# Reading a nanobody interface on an archaeal recombinase domain-containing protein

A helical surface that mixes aromatic and charged side chains poses a double problem: a binder must cover the rings closely while leaving the charges with water or a suitable partner. The target here, an archaeal recombinase domain-containing protein, offered such a surface to a 126-residue nanobody. All structures and binding outcomes below were computed, not measured.

Target sequence: MPLARWNVTSSVSKLGWLYTFDRYGWDVDEDNNFVENEKEQYWIEYIKVRHHENGISISQIARELNTWGVPTKRGKKWSHKQVSRILKTIH

Starting nanobody: QVQLVESGGGLVQAGGSLRLSCAASGRTISDFMMGWFRQAQGKEREFVATILSFGDFTYYTNSVKGRFTISRDDATNTVYLQMNSLKPEDTAIYYCAAIERGSGSPPPDPEDVDYWGQGTQVTVSS

Modelled complex:
Amino acid sequence: MPLARWNVTSSVSKLGWLYTFDRYGWDVDEDNNFVENEKEQYWIEYIKVRHHENGISISQIARELNTWGVPTKRGKKWSHKQVSRILKTIH
Amino acid sequence: QVQLVESGGGLVQAGGSLRLSCAASGRTISDFMMGWFRQAQGKEREFVATILSFGDFTYYTNSVKGRFTISRDDATNTVYLQMNSLKPEDTAIYYCAAIERGSGSPPPDPEDVDYWGQGTQVTVSS
């Protein structure tokens, strides 16, 4: 069976997610289905590993993402708040 | 501005191991997302693995997970690809790749790569 993150897409159709369409790691196709954004999912894993396994602070992770030239969902630079949101959100 | 020279390719029987090296000169490998691509005869060049300098964070294409390990050594400015449990399907020319910061996100497309090595042949016989 695929990992739970693939099956989570059907459960993430909850009304709250539909209203935002702004979730990093995911896109919404023309039929209003959630699909994973593979490149963004890579950076989500980066954030989780750097913080939880490598002990790197949230602020430093934001600086690292900006050093690598990674845009946020809206094409902006990463901040402490945005990295913190990734760490608190189920992906 | 960076030159990449691969070595360590060769002929090996299925189930065997090889270790590829990519010696970089001109700039430090820590400035790049370093990686390996491969190209089998008659096929497009495909992503194999990447490594970032921050935390030696790695990423692999699915077909090599658990068998291949990418690593880096700043002291020698070298990137490695340890290839274990080799299969005939792994037969290809293997290319070292360096990607400037901001040029792309993993899994990178070949078009995201800023510098290529010349390649080293890996042949896995049954």

Numbering runs sequentially along each chain, not by an antibody scheme. The target's Y42, W43, Y46 and W68 supplied the rings, with E38, K39, E45 and E64 among the charges. Each candidate was compared with the current lead, initially the starting nanobody.

## Candidate 1: G102E

After G102E, predicted affinity for the target was far lower. The binder's G102, in CDR3, had made a backbone-to-backbone hydrogen bond with the target's W68, and the variant could not be placed reliably. Glycine permits close approaches and unusual backbone angles, either of which glutamate may have prevented.

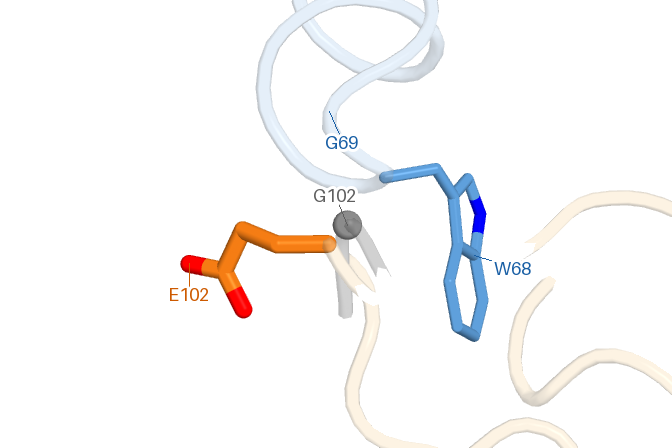
G102E laid onto the earlier pose near target W68 and G69, with the old side chain gray, the new one orange and target residues blue. In every panel, a dashed line is a polar contact in that particular model; only those that persist from model to model count as bonds in the text.

## Candidate 2: F54I

With F54I, modelled binding appeared greatly diminished. In CDR2, the binder's F54 had rested against the target's E64, T67 and W68; no dependable pose emerged with isoleucine. A branched hydrocarbon may be a poor substitute for a flat ring here.

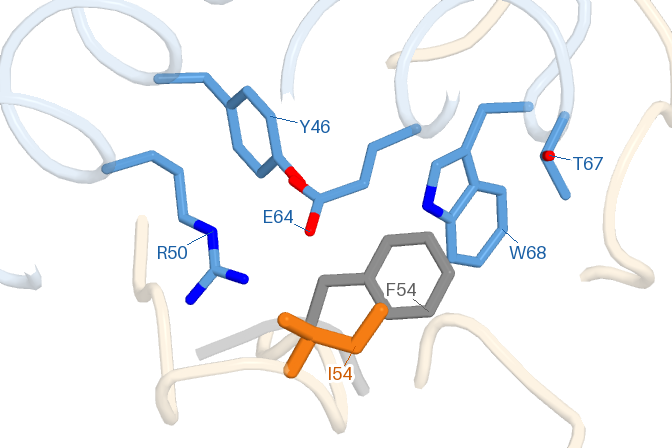
F54I with target Y46, R50, E64, T67 and W68.

## Candidate 3: F57L

Comparing F57L with the current lead, the prediction favored the lead by a wide margin. The binder's F57, also in CDR2, had lain across the target's Y42, E45, Y46 and V49. The variant's placement was uncertain, but leucine probably covered too little of this helical face.

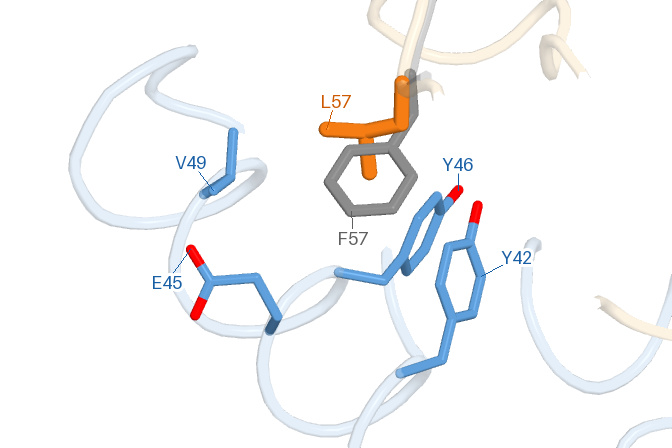
F57L with target Y42, E45, Y46 and V49.

## Candidate 4: F57V

When F57V was made, computed binding went down sharply. Valine is smaller still than leucine, and no trustworthy pose replaced the ring's contacts with the target's Y42, E45, Y46 and V49. Together, the two mutations suggested that hydrophobicity alone was insufficient.

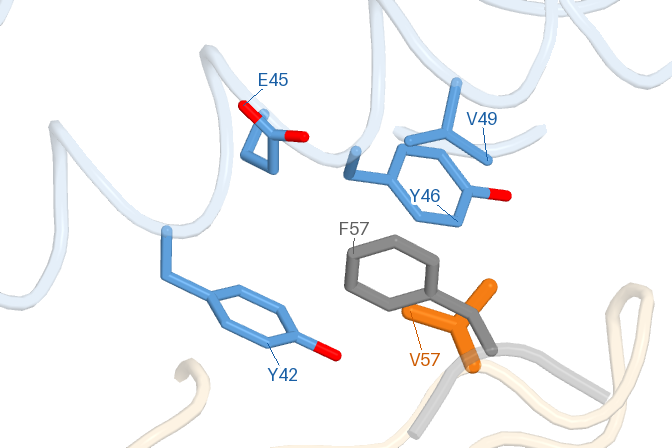
F57V beside target Y42, E45, Y46 and V49.

## Candidate 5: P106Q

The predicted effect of P106Q was a large reduction in binding. The binder's CDR3 proline had nestled against the target's Y42 and W43, whereas the glutamine variant had no well-defined pose. Proline both stiffens a loop and sits well on aromatic faces, so a flexible, polar replacement may have cost both benefits.

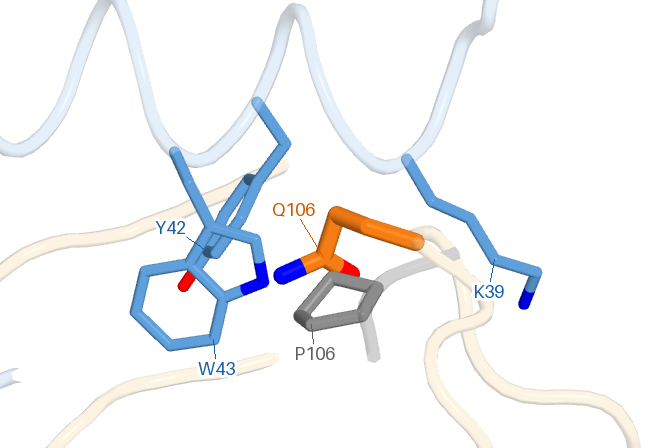
P106Q laid onto the earlier pose, with target K39, Y42 and W43.

## Candidate 6: L52K

After L52K, expected affinity was much lower. The binder's L52, in CDR2, had sat among the target's W43, Y46 and W68. The variant's position remained unresolved, but lysine would plausibly have paid a heavy price for stripping water from its charge in this aromatic cluster.

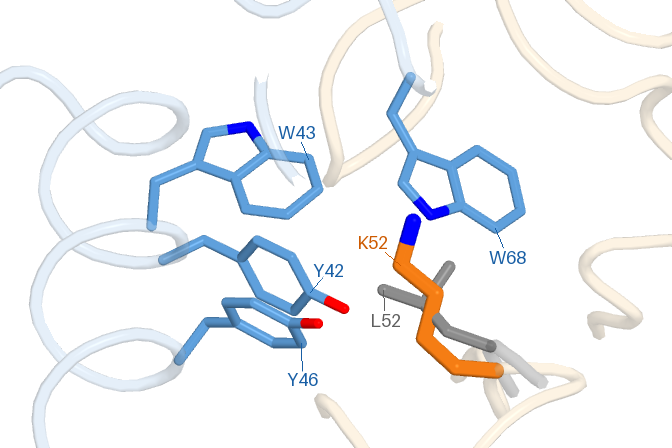
L52K with target Y42, W43, Y46 and W68.

## Candidate 7: G102H

In the presence of G102H, predicted binding appeared severely diminished. Histidine formed a hydrogen bond to the backbone of the target's T67, but the original backbone bond to W68 disappeared. A new hydrogen bond need not repay the loss of an existing one.

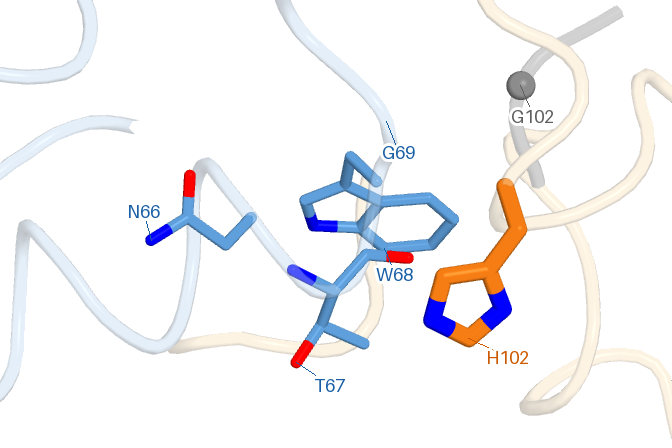
G102H with target N66, T67, W68 and G69.

## Candidate 8: R101L

Between R101L and the current lead, the lead held a large computed advantage. The binder's R101, in CDR3, had leaned on the target's W68, and the leucine variant could not be positioned with confidence. Leucine's hydrophobicity might seem suited to tryptophan, so the contacts left the loss unexplained.

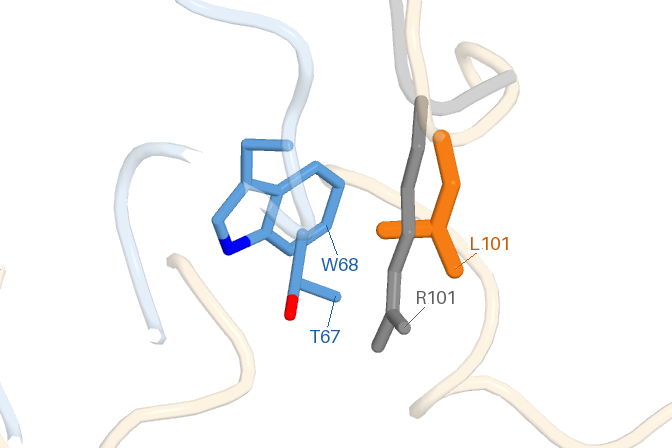
R101L with target T67 and W68.

## Candidate 9: G102Y

Making G102Y sent modelled binding steeply down. No reliable pose emerged to show whether the backbone bond to the target's W68 survived. Although tyrosine can pack against tryptophan, there may have been no room for its ring.

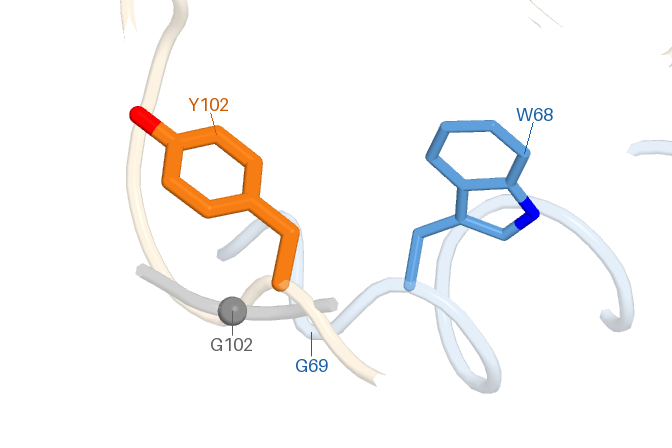
G102Y with target W68 and G69.

## Candidate 10: G102F

G102F left predicted binding far below that of the current lead, again with an uncertain pose in place of the bond to the target's W68. Acidic, polar and aromatic replacements had all fared poorly, suggesting that glycine's small size or backbone freedom was what mattered.

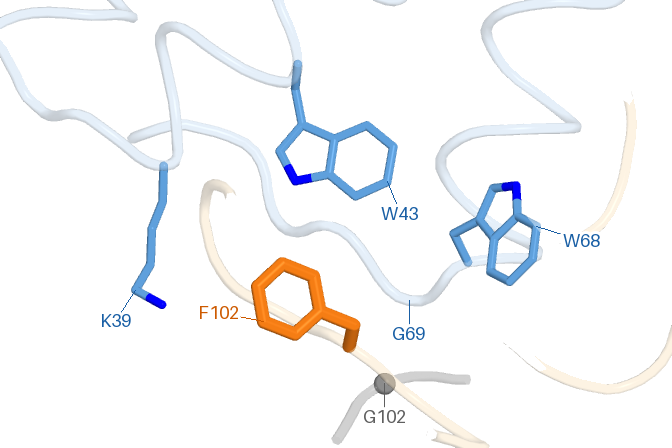
G102F laid onto the earlier pose, with target K39, W43, W68 and G69.

## Candidate 11: R101Y

After R101Y, computed affinity was far lower. Arginine's contact with the target's W68 gave way to an unresolved pose. As with leucine, a side chain that could in principle pack on tryptophan was not enough.

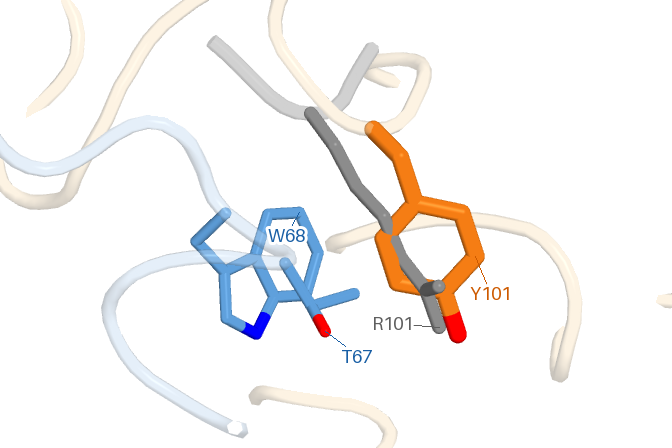
R101Y with target T67 and W68.

## Candidate 12: F32L

With F32L, predicted binding appeared enhanced, and this candidate became the current lead. In CDR1, the binder's residue 32 only grazed the target's W68, both before and after. The contacts did not explain the gain, though leucine may have altered how the binder's loops settled.

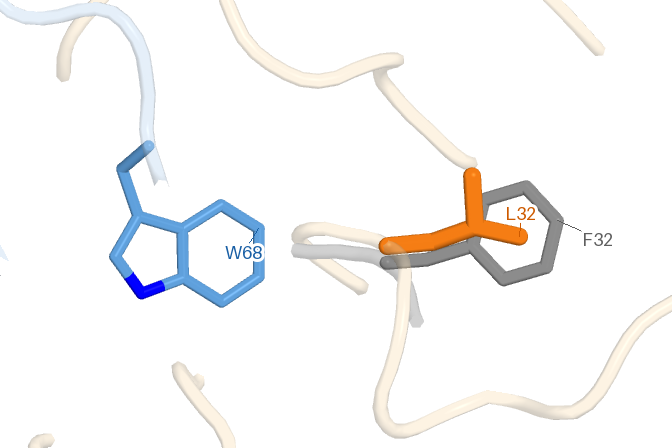
F32L with target W68.

## Candidate 13: R101P

Set against the current lead, R101P had the predicted advantage and was carried forward alongside F32L. In that lead, the binder's arginine had contacted the target's T67 and W68; proline touched only W68. Unlike leucine or tyrosine, proline restricts the backbone, and may have held the neighboring G102 in a favorable position. Those earlier mutations were made without F32L, however, so the comparison was imperfect.

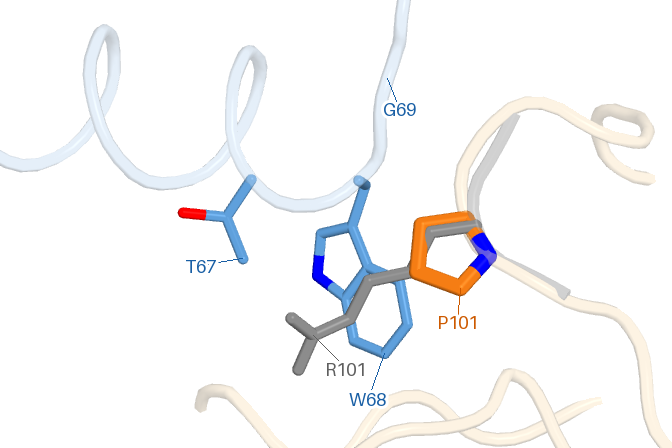
R101P with target T67, W68 and G69.

## Candidate 14: Y59D

When Y59D was introduced, expected binding went down. The binder's CDR2 residue 59 met the target's Y42 as either tyrosine or aspartate. Aspartate offers less surface and brings a negative charge toward the target's E38, either of which could account for the decline.

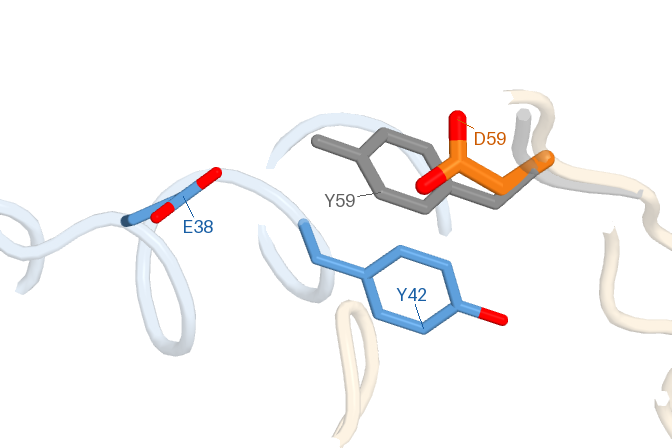
Y59D with target E38 and Y42.

## Candidate 15: F54L

The modelled effect of F54L was a large drop in binding. Leucine kept contact with the target's E64 but lost T67 and W68. CDR3 contacts changed too: the binder's S105 lost its hydrogen bond and packing with target W43, while its P106 picked up target W43 and its P107 target Y42. Removing the ring seemed to disturb the interface well beyond CDR2.

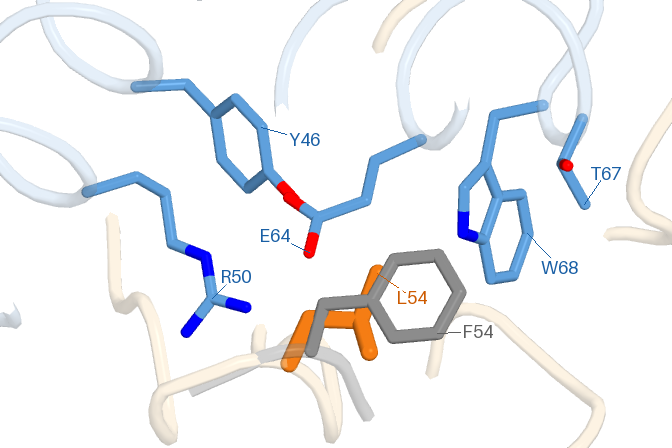
F54L with target Y46, R50, E64, T67 and W68.

## Candidate 16: S105N

After S105N, predicted affinity was lower. The binder's CDR3 serine had packed against the target's K39 and W43, hydrogen-bonding to K39 through its backbone and also to W43. Asparagine merely brushed K39, perhaps being too large for that arrangement.

Elsewhere, the binder's T50 gained packing and a hydrogen bond with target Y42, and its Y59 reached target E45, while its P107 left target E38. The gains apparently did not compensate.

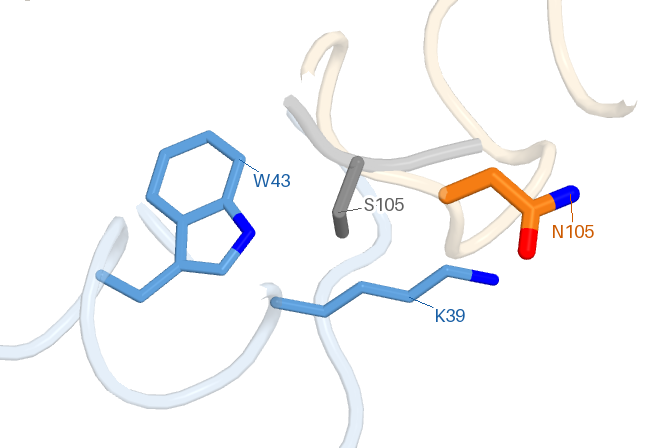
S105N with target K39 and W43.

## Candidate 17: F54V

In the presence of F54V, computed binding appeared diminished. Valine contacted the target's R50 instead of E64, T67 and W68. The loss was milder than with isoleucine or leucine, so size alone did not explain the pattern, but all three lacked phenylalanine's flat ring.

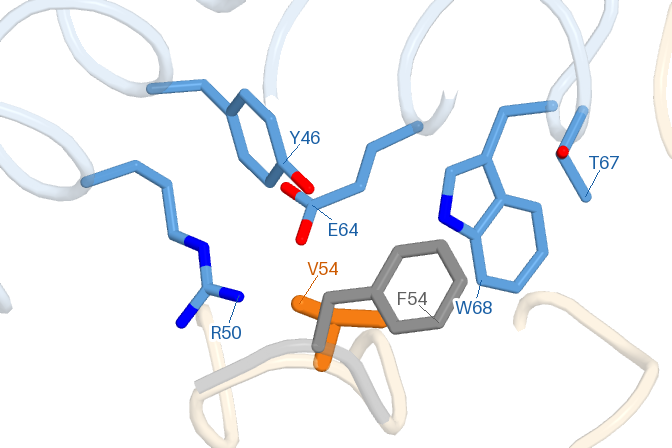
F54V with target Y46, R50, E64, T67 and W68.

## Candidate 18: S30K

S30K and the current lead were roughly tied in predicted binding, and the lead was kept. The binder's CDR1 residue 30 had only marginal contact with the target's W68, whether serine or lysine. The added charge probably remained in water.

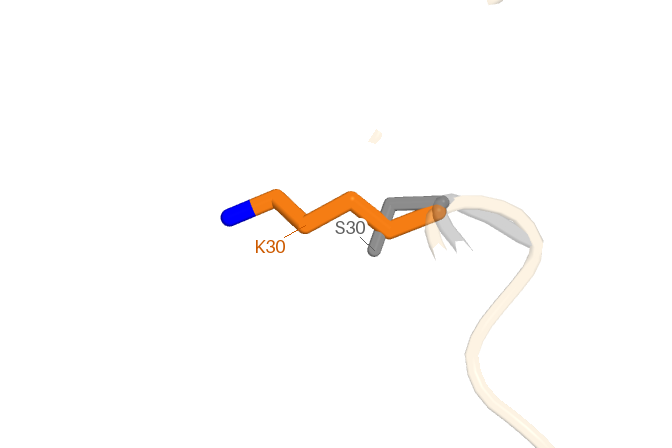
S30K, with no target residue close enough to be drawn.

## The resulting design

The best design was F32L/R101P, predicted to bind better than the starting nanobody and modelled with a confident interface.

Its sequence: QVQLVESGGGLVQAGGSLRLSCAASGRTISDLMMGWFRQAQGKEREFVATILSFGDFTYYTNSVKGRFTISRDDATNTVYLQMNSLKPEDTAIYYCAAIEPGSGSPPPDPEDVDYWGQGTQVTVSS

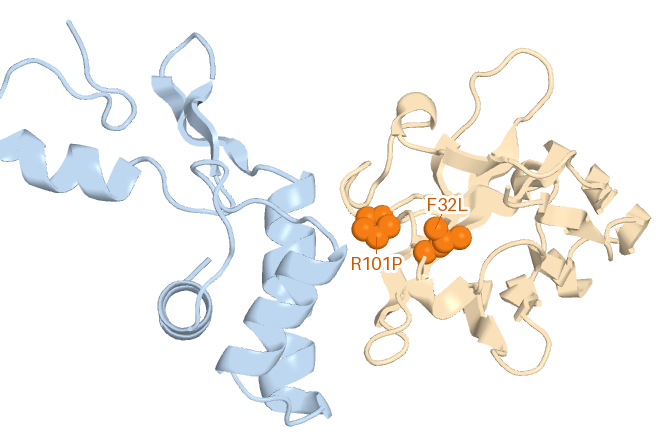
The whole final complex, with the target pale blue, the binder pale orange and the side chains that differ from the start as orange spheres.

## What this target wants from a binder

The predictions favored close coverage of the target's aromatic residues. In CDR2, that meant a nonpolar L52 among target Y42, W43, Y46 and W68, and rings at binder positions 54, 57 and 59: F54 against target E64, T67 and W68, F57 along the helix from target Y42 to V49, and Y59 on target Y42. In CDR1, M33 also covered target W43 and W68, although it was never varied.

In CDR3, the models favored compact residues: P101 against target W68, G102 bonding to that residue's backbone, S105 hydrogen-bonding to target K39 and W43, and P106 on target Y42. The binder's P107 met target E38 and K39, and its D109 and D112 formed salt bridges with K39, but the contributions of these residues went untested. At the margin, binder position 32 favored leucine over phenylalanine, and position 30 tolerated lysine.

The predictions argued against aliphatic replacements for the binder's F54 and F57, lysine at 52, aspartate at 59, leucine or tyrosine at 101, added bulk at 102, and amide side chains at 105 and 106.